# A minibinder against a Streptomyces DUF1330 protein

The surface covered by this 76-residue minibinder consisted of a proline-rich loop, the short helix that follows it and a second loop nearby. It was largely nonpolar, with a few glutamates and histidines among the greasy side chains. The target was a DUF1330 domain-containing protein from an unclassified Streptomyces, and the sequence used may be a single domain of it.

Target: MPAYVIAHLQEAPPHPEIAEYIERLPGTFEVHGGRYLVHVTPHEVKEGSWPGHVVMIGFPGIEEARAWWDSPAYREIAPLRSRHIEGDIIMVEGVPEGYDPAAAVKALRDALPSGE

Starting binder: MSVEEEIEELLKEEADFLKRFREELKKKGYERISPAFLQYVLFYYLSQLRKYKDEVSPEKYEEARRKAREIVERFQ

Structure prediction before any mutation:
Amino acid sequence: MPAYVIAHLQEAPPHPEIAEYIERLPGTFEVHGGRYLVHVTPHEVKEGSWPGHVVMIGFPGIEEARAWWDSPAYREIAPLRSRHIEGDIIMVEGVPEGYDPAAAVKALRDALPSGE
Amino acid sequence: MSVEEEIEELLKEEADFLKRFREELKKKGYERISPAFLQYVLFYYLSQLRKYKDEVSPEKYEEARRKAREIVERFQ
Repeated sequence: MPAYVIAHLQEAPPHPEIAEYIERLPGTFEVHGGRYLVHVTPHEVKEGSWPGHVVMIGFPGIEEARAWWDSPAYREIAPLRSRHIEGDIIMVEGVPEGYDPAAAVKALRDALPSGE
Repeated sequence: MSVEEEIEELLKEEADFLKRFREELKKKGYERISPAFLQYVLFYYLSQLRKYKDEVSPEKYEEARRKAREIVERFQ
């Protein structure tokens, strides 16, 4: 199953350390099979609030994403971003191949106590 | 300060930052600013310009966006 690292990053003025982070970042995730899916391109807010940026990095699986996040190479550069850009970063596993939402809903209903 | 002067100050800030940053890179032996960082700079300033979208004509707003893009293109 693929995995996704998703960042909601606060806007921050350009800084040389942000530049260094951006330049070094791909080298840290590519060795784990990571690749950019979204990098700070404009987004449309359809509901709610998202005043900053979106970054998405795809991985072959959650184990590869975890290995990247914990890697010495990424941990070394992470402060170059975190000192300047606040935000929330999550990691989430995608659905398996052949995912059937109707089957998933049926399984949830079958697991609930029988109601009258 | 007028809205038009604020817009020109943002564009000047963008250009001045990129000029200084390139000069710092050259002192360290680097030739150019990375395309990924240029994209970051552009989208930051487009976001700052968006704050003025409803305070100027659509033509003036699009002109400001074009200028922000042209500034980044000078450093490619």

All structures and effects described here come from computational predictions of the interface, and none was measured. Each mutant was compared with its parent, the best design up to that point.

At the start, the binder's second helix laid F37, Y40, V41, Y44 and Y45 around the target's P14. From the same helix, F43 covered the target's V40, T41 and P42, while S47 and Q48 hydrogen-bonded to the target's E11. The first helix added F17 and F21 over the target's P14 to A19, and S34, in the loop between these helices, rested against the target's E23.

## The second helix and the target's loops

With F21Y/F43M/A68V, predicted affinity was essentially unchanged, and the parent was kept. The tyrosine at position 21 covered the target's P16 and A19 just as phenylalanine had. Methionine at 43 held on to the target's V40 and P42 but let go of T41, and the binder's Q39 moved its hydrogen bond from the backbone of the target's H39 to that of V40. Position 68 lay outside the interface. The result suggested that a flexible nonpolar chain could stand in for the ring at 43.

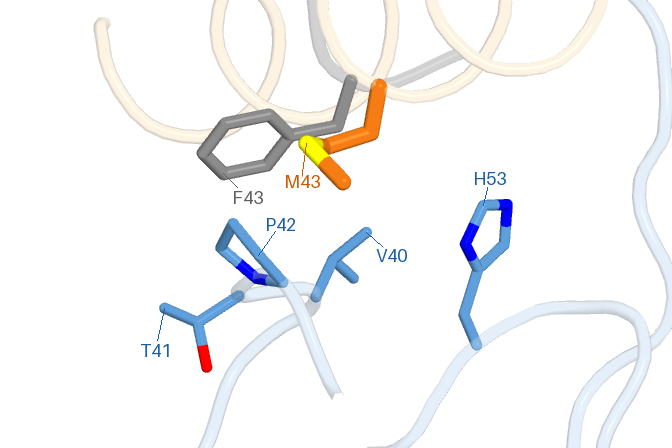
F43M beside the target's V40, T41, P42 and H53, with the old side chain in gray, the new one in orange and target residues in blue. Throughout, dashed lines are the polar contacts of just the one model drawn; the discussion ignores those that don't recur across predictions.

A36G/Y44E/Q48N was predicted to impair binding severely, and the binder could no longer be placed reliably. In the parent, Y44 lay along the target's E11, A12, P13 and P14, Q48 bonded to E11, and A36 only grazed I22 and H39. Glutamate would remove a broad ring and bring negative charge near E11, asparagine has a shorter reach than glutamine, and glycine tends to loosen a helix. Any of these could have contributed.

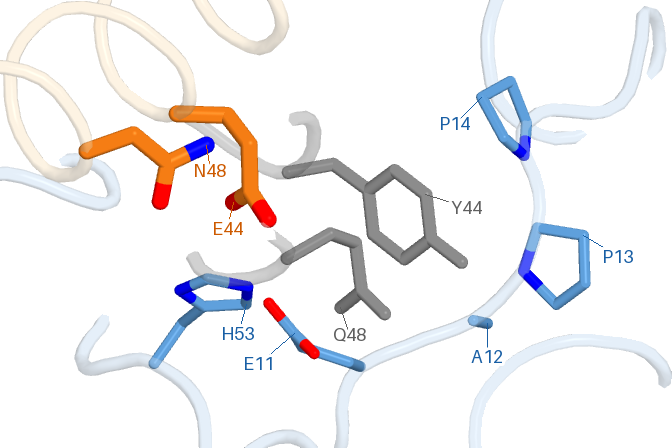
Y44E and Q48N with the target's E11 to P14 and H53.

Q48W on its own was expected to be a weaker binder. The glutamine's hydrogen bond to the target's E11 disappeared, and tryptophan found no lasting contact in its place. Since nothing else was mutated, this pointed to the value of a polar partner for E11 at position 48.

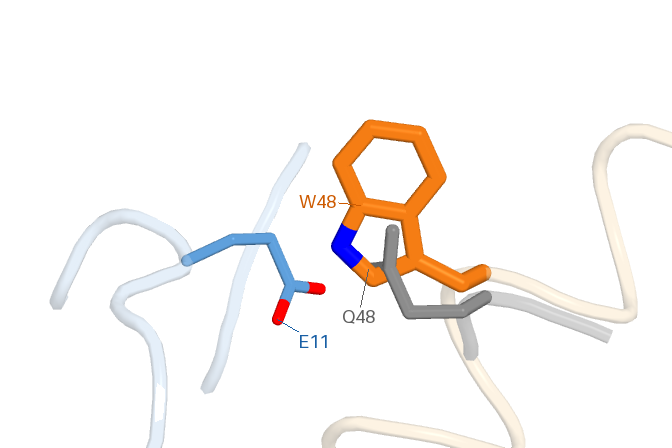
Q48W and the target's E11.

R50K left predicted binding about where it was and was not adopted. Neither arginine nor lysine at this position of the second helix made steady contact with the target, and the swap preserved the positive charge.

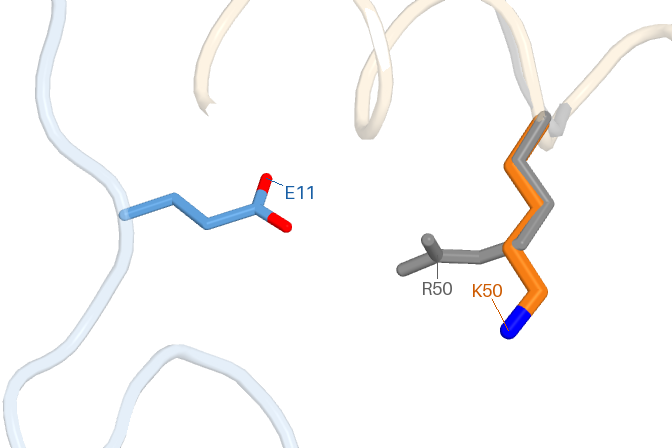
R50K, drawn with the target's E11.

## The aromatic face around P14

Predicted affinity fell with F37I/Y40F/F43Y. The binder's F37 had covered the target's P14, I18 and A19, whereas isoleucine sat further along the target helix, on A19, I22 and E23. Phenylalanine at 40 kept the tyrosine's packing on the target's P14, I18, I22 and I85, but without a hydroxyl it lost the hydrogen bond to the backbone of A12. Y43 touched the same residues as F43. The missing bond and the reduced cover of P14 were both plausible causes.

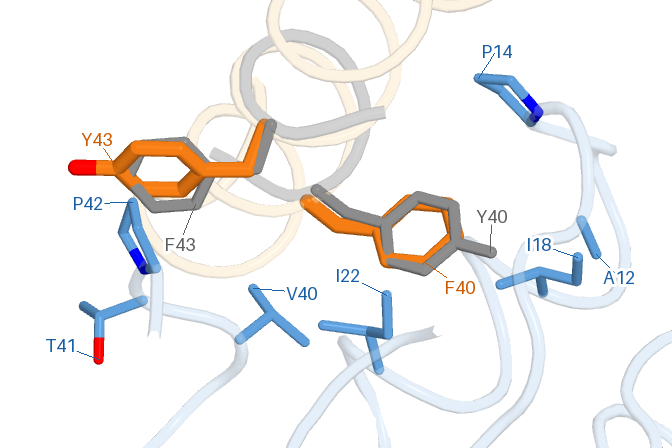
Y40F and F43Y among the target's A12, P14, I18, I22 and V40 to P42.

F17Y/F37L/Y45F was predicted to weaken binding. Leucine at 37, like isoleucine, left the target's P14 and I18 for I22 and E23. Y17 kept P14 but lost H15, and F45 only brushed P14. The surrounding contacts shifted too: the binder's F21 picked up P14 and H15 and its L25 reached E23, while its Y40 lost I85 and its V41 lost P14. Flat aromatic faces stack well on proline rings, which may explain why neither aliphatic residue at 37 stayed on P14.

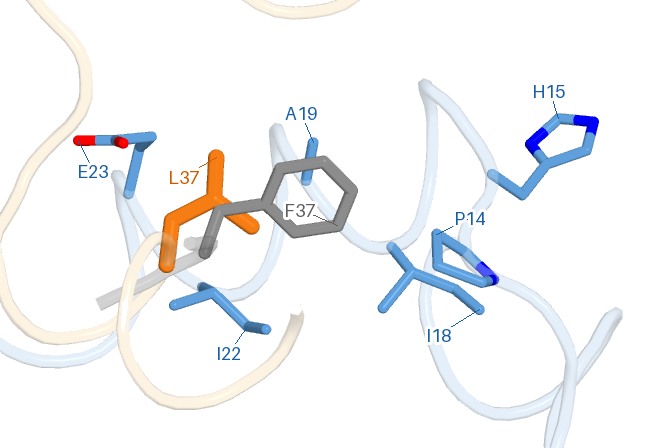
F37L against the target's P14, H15, I18, A19, I22 and E23.

The mutant F17M/Y40F/Y44M was expected to be a much weaker binder, with no dependable binding geometry. All the replaced residues had touched the target's P14. The methionines remained hydrophobic but offered no flat face, and F40 could not bond to the A12 backbone. Greasy character alone apparently did not suffice for this loop, although the individual effects could not be separated.

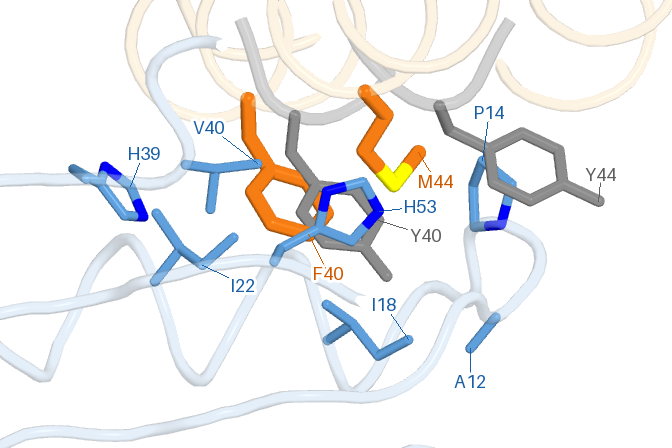
Y40F and Y44M with the target's A12, P14, I18, I22, H39, V40 and H53.

For F43Y/Y45F/Q48I, predicted affinity dropped. Y43 again preserved the packing on the target's V40, T41 and P42, and F45 again made only glancing contact with P14. Isoleucine at 48 could not hydrogen-bond to the target's E11 and made no other stable contact. That loss echoed Q48W, though the other mutations may have added to it.

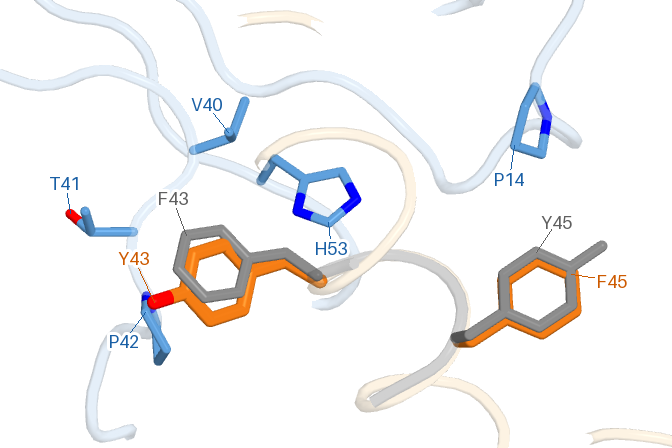
F43Y and Y45F near the target's P14, V40 to P42 and H53.

F21Y/S34P/Y40E was predicted to weaken binding drastically, and no convincing complex emerged. F21Y had already appeared in a neutral mutant, making it the least likely cause. Y40E would put a carboxylate among the target's P14, I18, I22 and I85, where burying a charge should be costly. Proline at 34 may also have constrained the binder loop facing the target's E23.

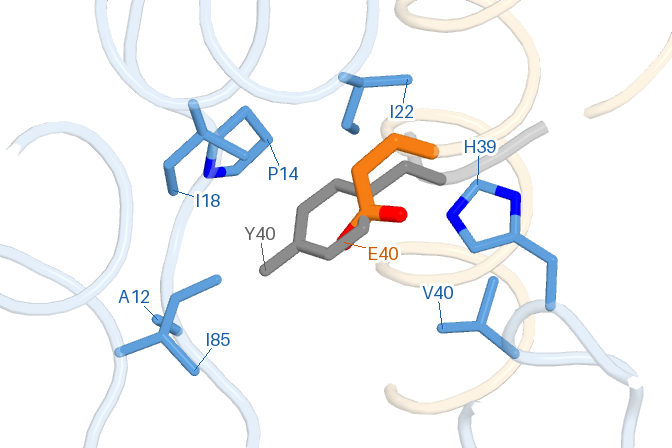
Y40E surrounded by the target's A12, P14, I18, I22, H39, V40 and I85.

## The V40 to P42 patch and the central contacts

The single mutation F43L was predicted to improve binding, and this mutant became the parent. Leucine kept the contacts with the target's V40, T41 and P42 and also reached H53, on a strand. The gain came even though the binder's Q39 lost its hydrogen bond to the backbone of the target's H39. A compact, branched side chain seemed to fit this patch better than a rigid ring.

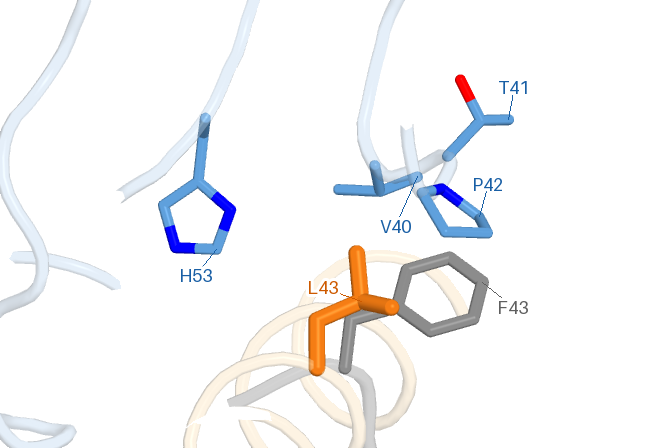
F43L with the target's V40, T41, P42 and H53.

Predicted affinity fell steeply with F21I/L43V/Y44R, whose position on the target became uncertain. The mutations removed the ring over the target's P16 and A19, shortened the leucine that had reached H53, and put a flexible, charged chain where Y44 had covered A12 to P14. Arginine might in principle pair with the target's E11, but any such benefit did not rescue this combination.

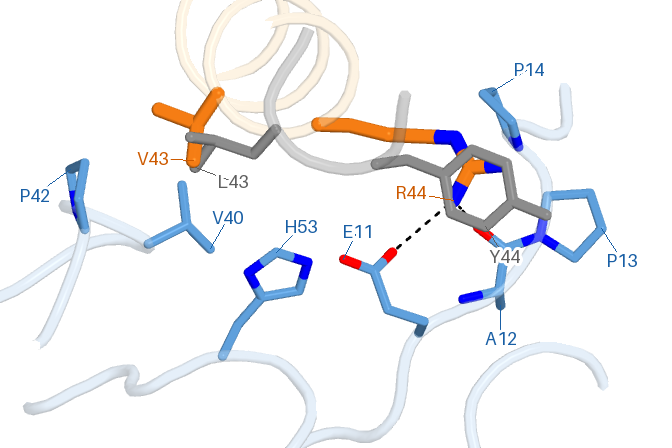
Y44R and L43V beside the target's E11 to P14, V40, P42 and H53.

S34K/F37Y/S47F was also expected to be a far weaker binder and gave no trustworthy arrangement. In this parent, S34 hydrogen-bonded to the target's E23 and S47 to its E11. Phenylalanine at 47 would replace a small donor with a bulky nonpolar ring, and tyrosine at 37 would add a hydroxyl near the target's nonpolar P14, I18 and A19. Lysine looked chemically suited to E23, but its own effect could not be read from this mutant.

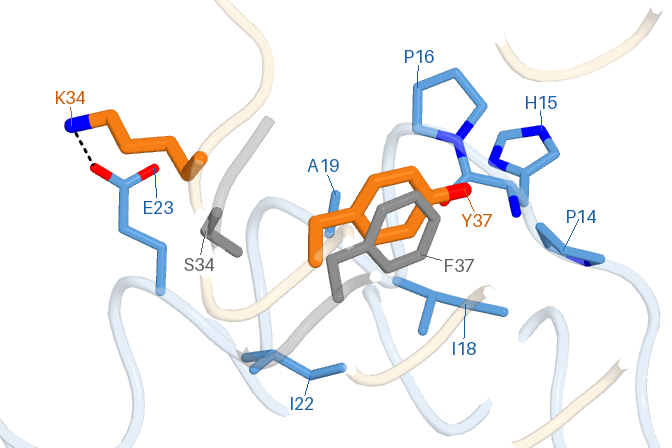
F37Y and S34K along the target's P14 to P16, I18, A19, I22 and E23.

## The first helix and the rim near H39

F21Y/A36D/L46E was predicted to strengthen binding, and all three mutations were carried forward. Y21 kept the packing on the target's P16 and A19, and position 46 had no steady target contact before or after. The clearest change was at 36, where alanine had skimmed the target's I22, H39 and V40 and aspartate settled against H39. A carboxylate is a reasonable partner for histidine, so D36 was a likely contributor, although it was never tested alone.

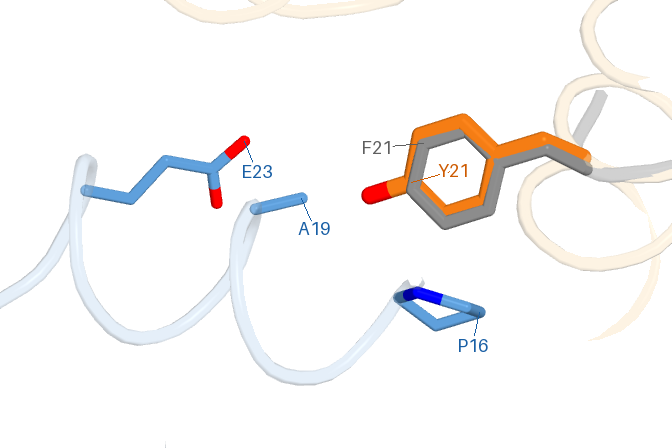
F21Y with the target's P16, A19 and E23.

F17Q/E24L/V41A was predicted to impair binding heavily. The binder's F17 had spanned the target's P14, H15 and P16, but glutamine barely reached P14. Leucine at 24 made firmer contact with P16 than glutamate had, and alanine at 41 still touched P14. The contacts therefore pointed to the lost ring at 17, with the smaller side chain at 41 possibly adding to the cost.

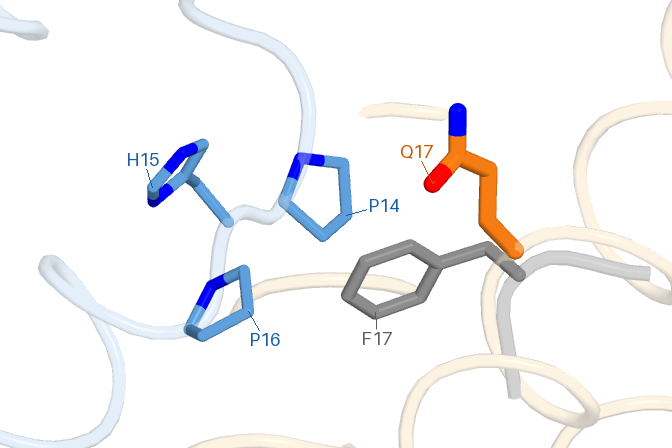
F17Q next to the target's P14, H15 and P16.

F17W/Y21F/Y40L was expected to be a weaker binder than the parent. Leucine at 40 gave up the bond to the target's A12 backbone and the packing on P14, I18, I22 and I85, touching only H53. W17 lost P16, while F21 matched the tyrosine's contacts. The binder's S34 also came away from E23, and its Q48 no longer bonded to E11. Losing Y40 was the most evident explanation.

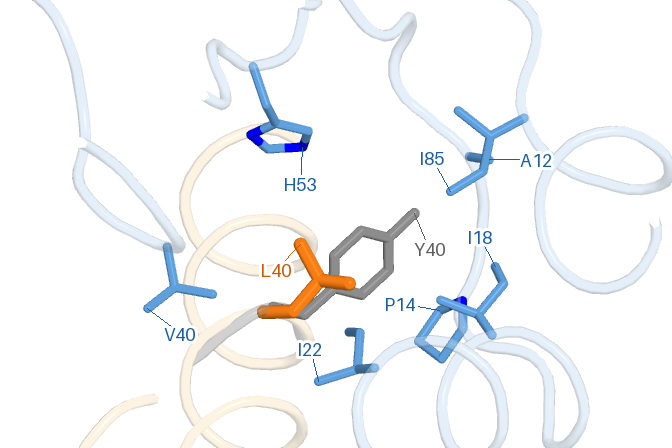
Y40L amid the target's A12, P14, I18, I22, V40, H53 and I85.

V56I made no appreciable difference to predicted affinity, so the parent stayed. This binder loop position had no lasting target contact with either side chain. The binder's Y40 lost its contact with the target's P14 in the model, for no obvious reason.

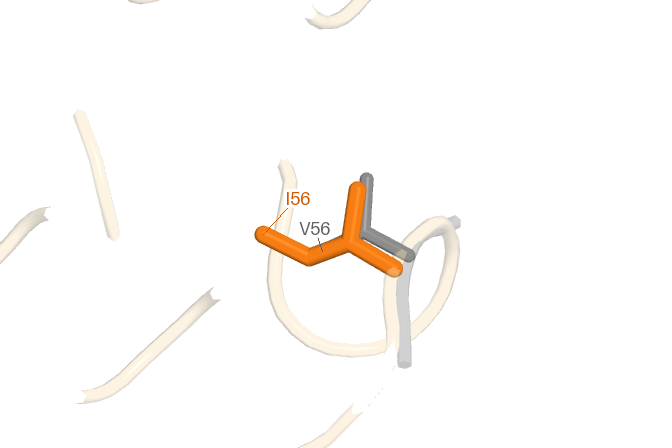
V56I, with no target residue close enough to be drawn.

With F17Y/Y21L/D36E, predicted affinity fell sharply and the docking became unreliable. The mutant added a hydroxyl to the ring over the target's P14 to P16, removed the ring over P16 and A19, and lengthened the acid beside H39. Each change looked modest, and the parent's contacts did not reveal which mattered most.

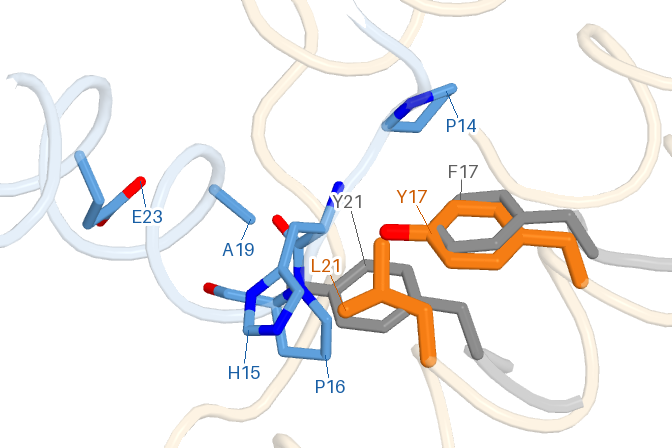
F17Y and Y21L with the target's P14 to P16, A19 and E23.

## The loop facing E23

E6K/Y30K/S34H was predicted to improve binding and replaced the parent. Histidine at 34 packed against the target's E23, as serine had, but with a larger polar surface. K30 came into light contact with E23, where tyrosine had made no steady contact, and the binder's F37 gained I22. K6 stayed clear of the target. More positive charge near an acidic residue may have helped, but no mutation was isolated.

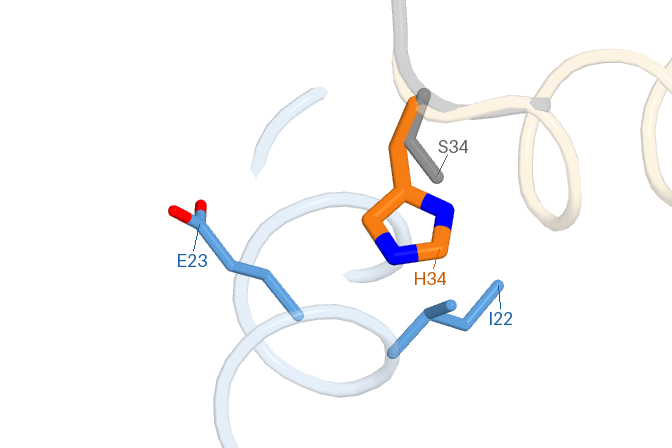
S34H beside the target's I22 and E23.

## The whole interface

That mutant was the best design overall, carrying E6K/F21Y/Y30K/S34H/A36D/F43L/L46E. It was expected to be a much stronger binder than the starting design, and its interface was predicted with confidence. In its model, D36 hydrogen-bonded to the target's H39, and the contact with H53 came from the binder's Y40 instead of L43.

Final binder: MSVEEKIEELLKEEADFLKRYREELKKKGKERIHPDFLQYVLLYYESQLRKYKDEVSPEKYEEARRKAREIVERFQ

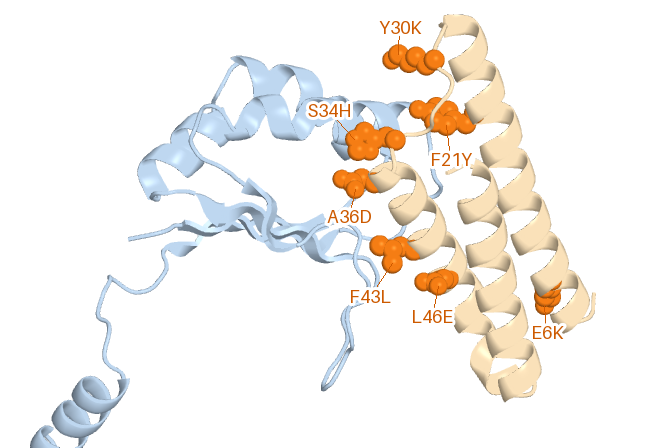
The final complex, with the target in pale blue, the binder in pale orange and side chains that differ from the start as orange spheres.

## What the target asks of a binder

The predictions favored an aromatic cluster around the target's P14, made of the binder's F17, F37, Y40 and Y44 and supported by V41 and Y45. Tyrosine suited position 40 because it combined nonpolar packing with a hydrogen bond to the target's A12 backbone. Position 21 accepted either phenylalanine or tyrosine over P16 and A19. Most of this evidence came from combined mutations, so it applied more firmly to the cluster than to any one member.

Single mutations gave clearer guidance: leucine was preferred to phenylalanine at 43, over the target's V40 to P42, and glutamine to tryptophan at 48. Around the edge, the favored designs offered polar partners, with S47 and Q48 for the target's E11, D36 for H39, and H34 and K30 near E23. The predictions argued against replacing the central rings with aliphatic or charged side chains, and against putting nonpolar residues in place of the hydrogen-bond donors facing E11.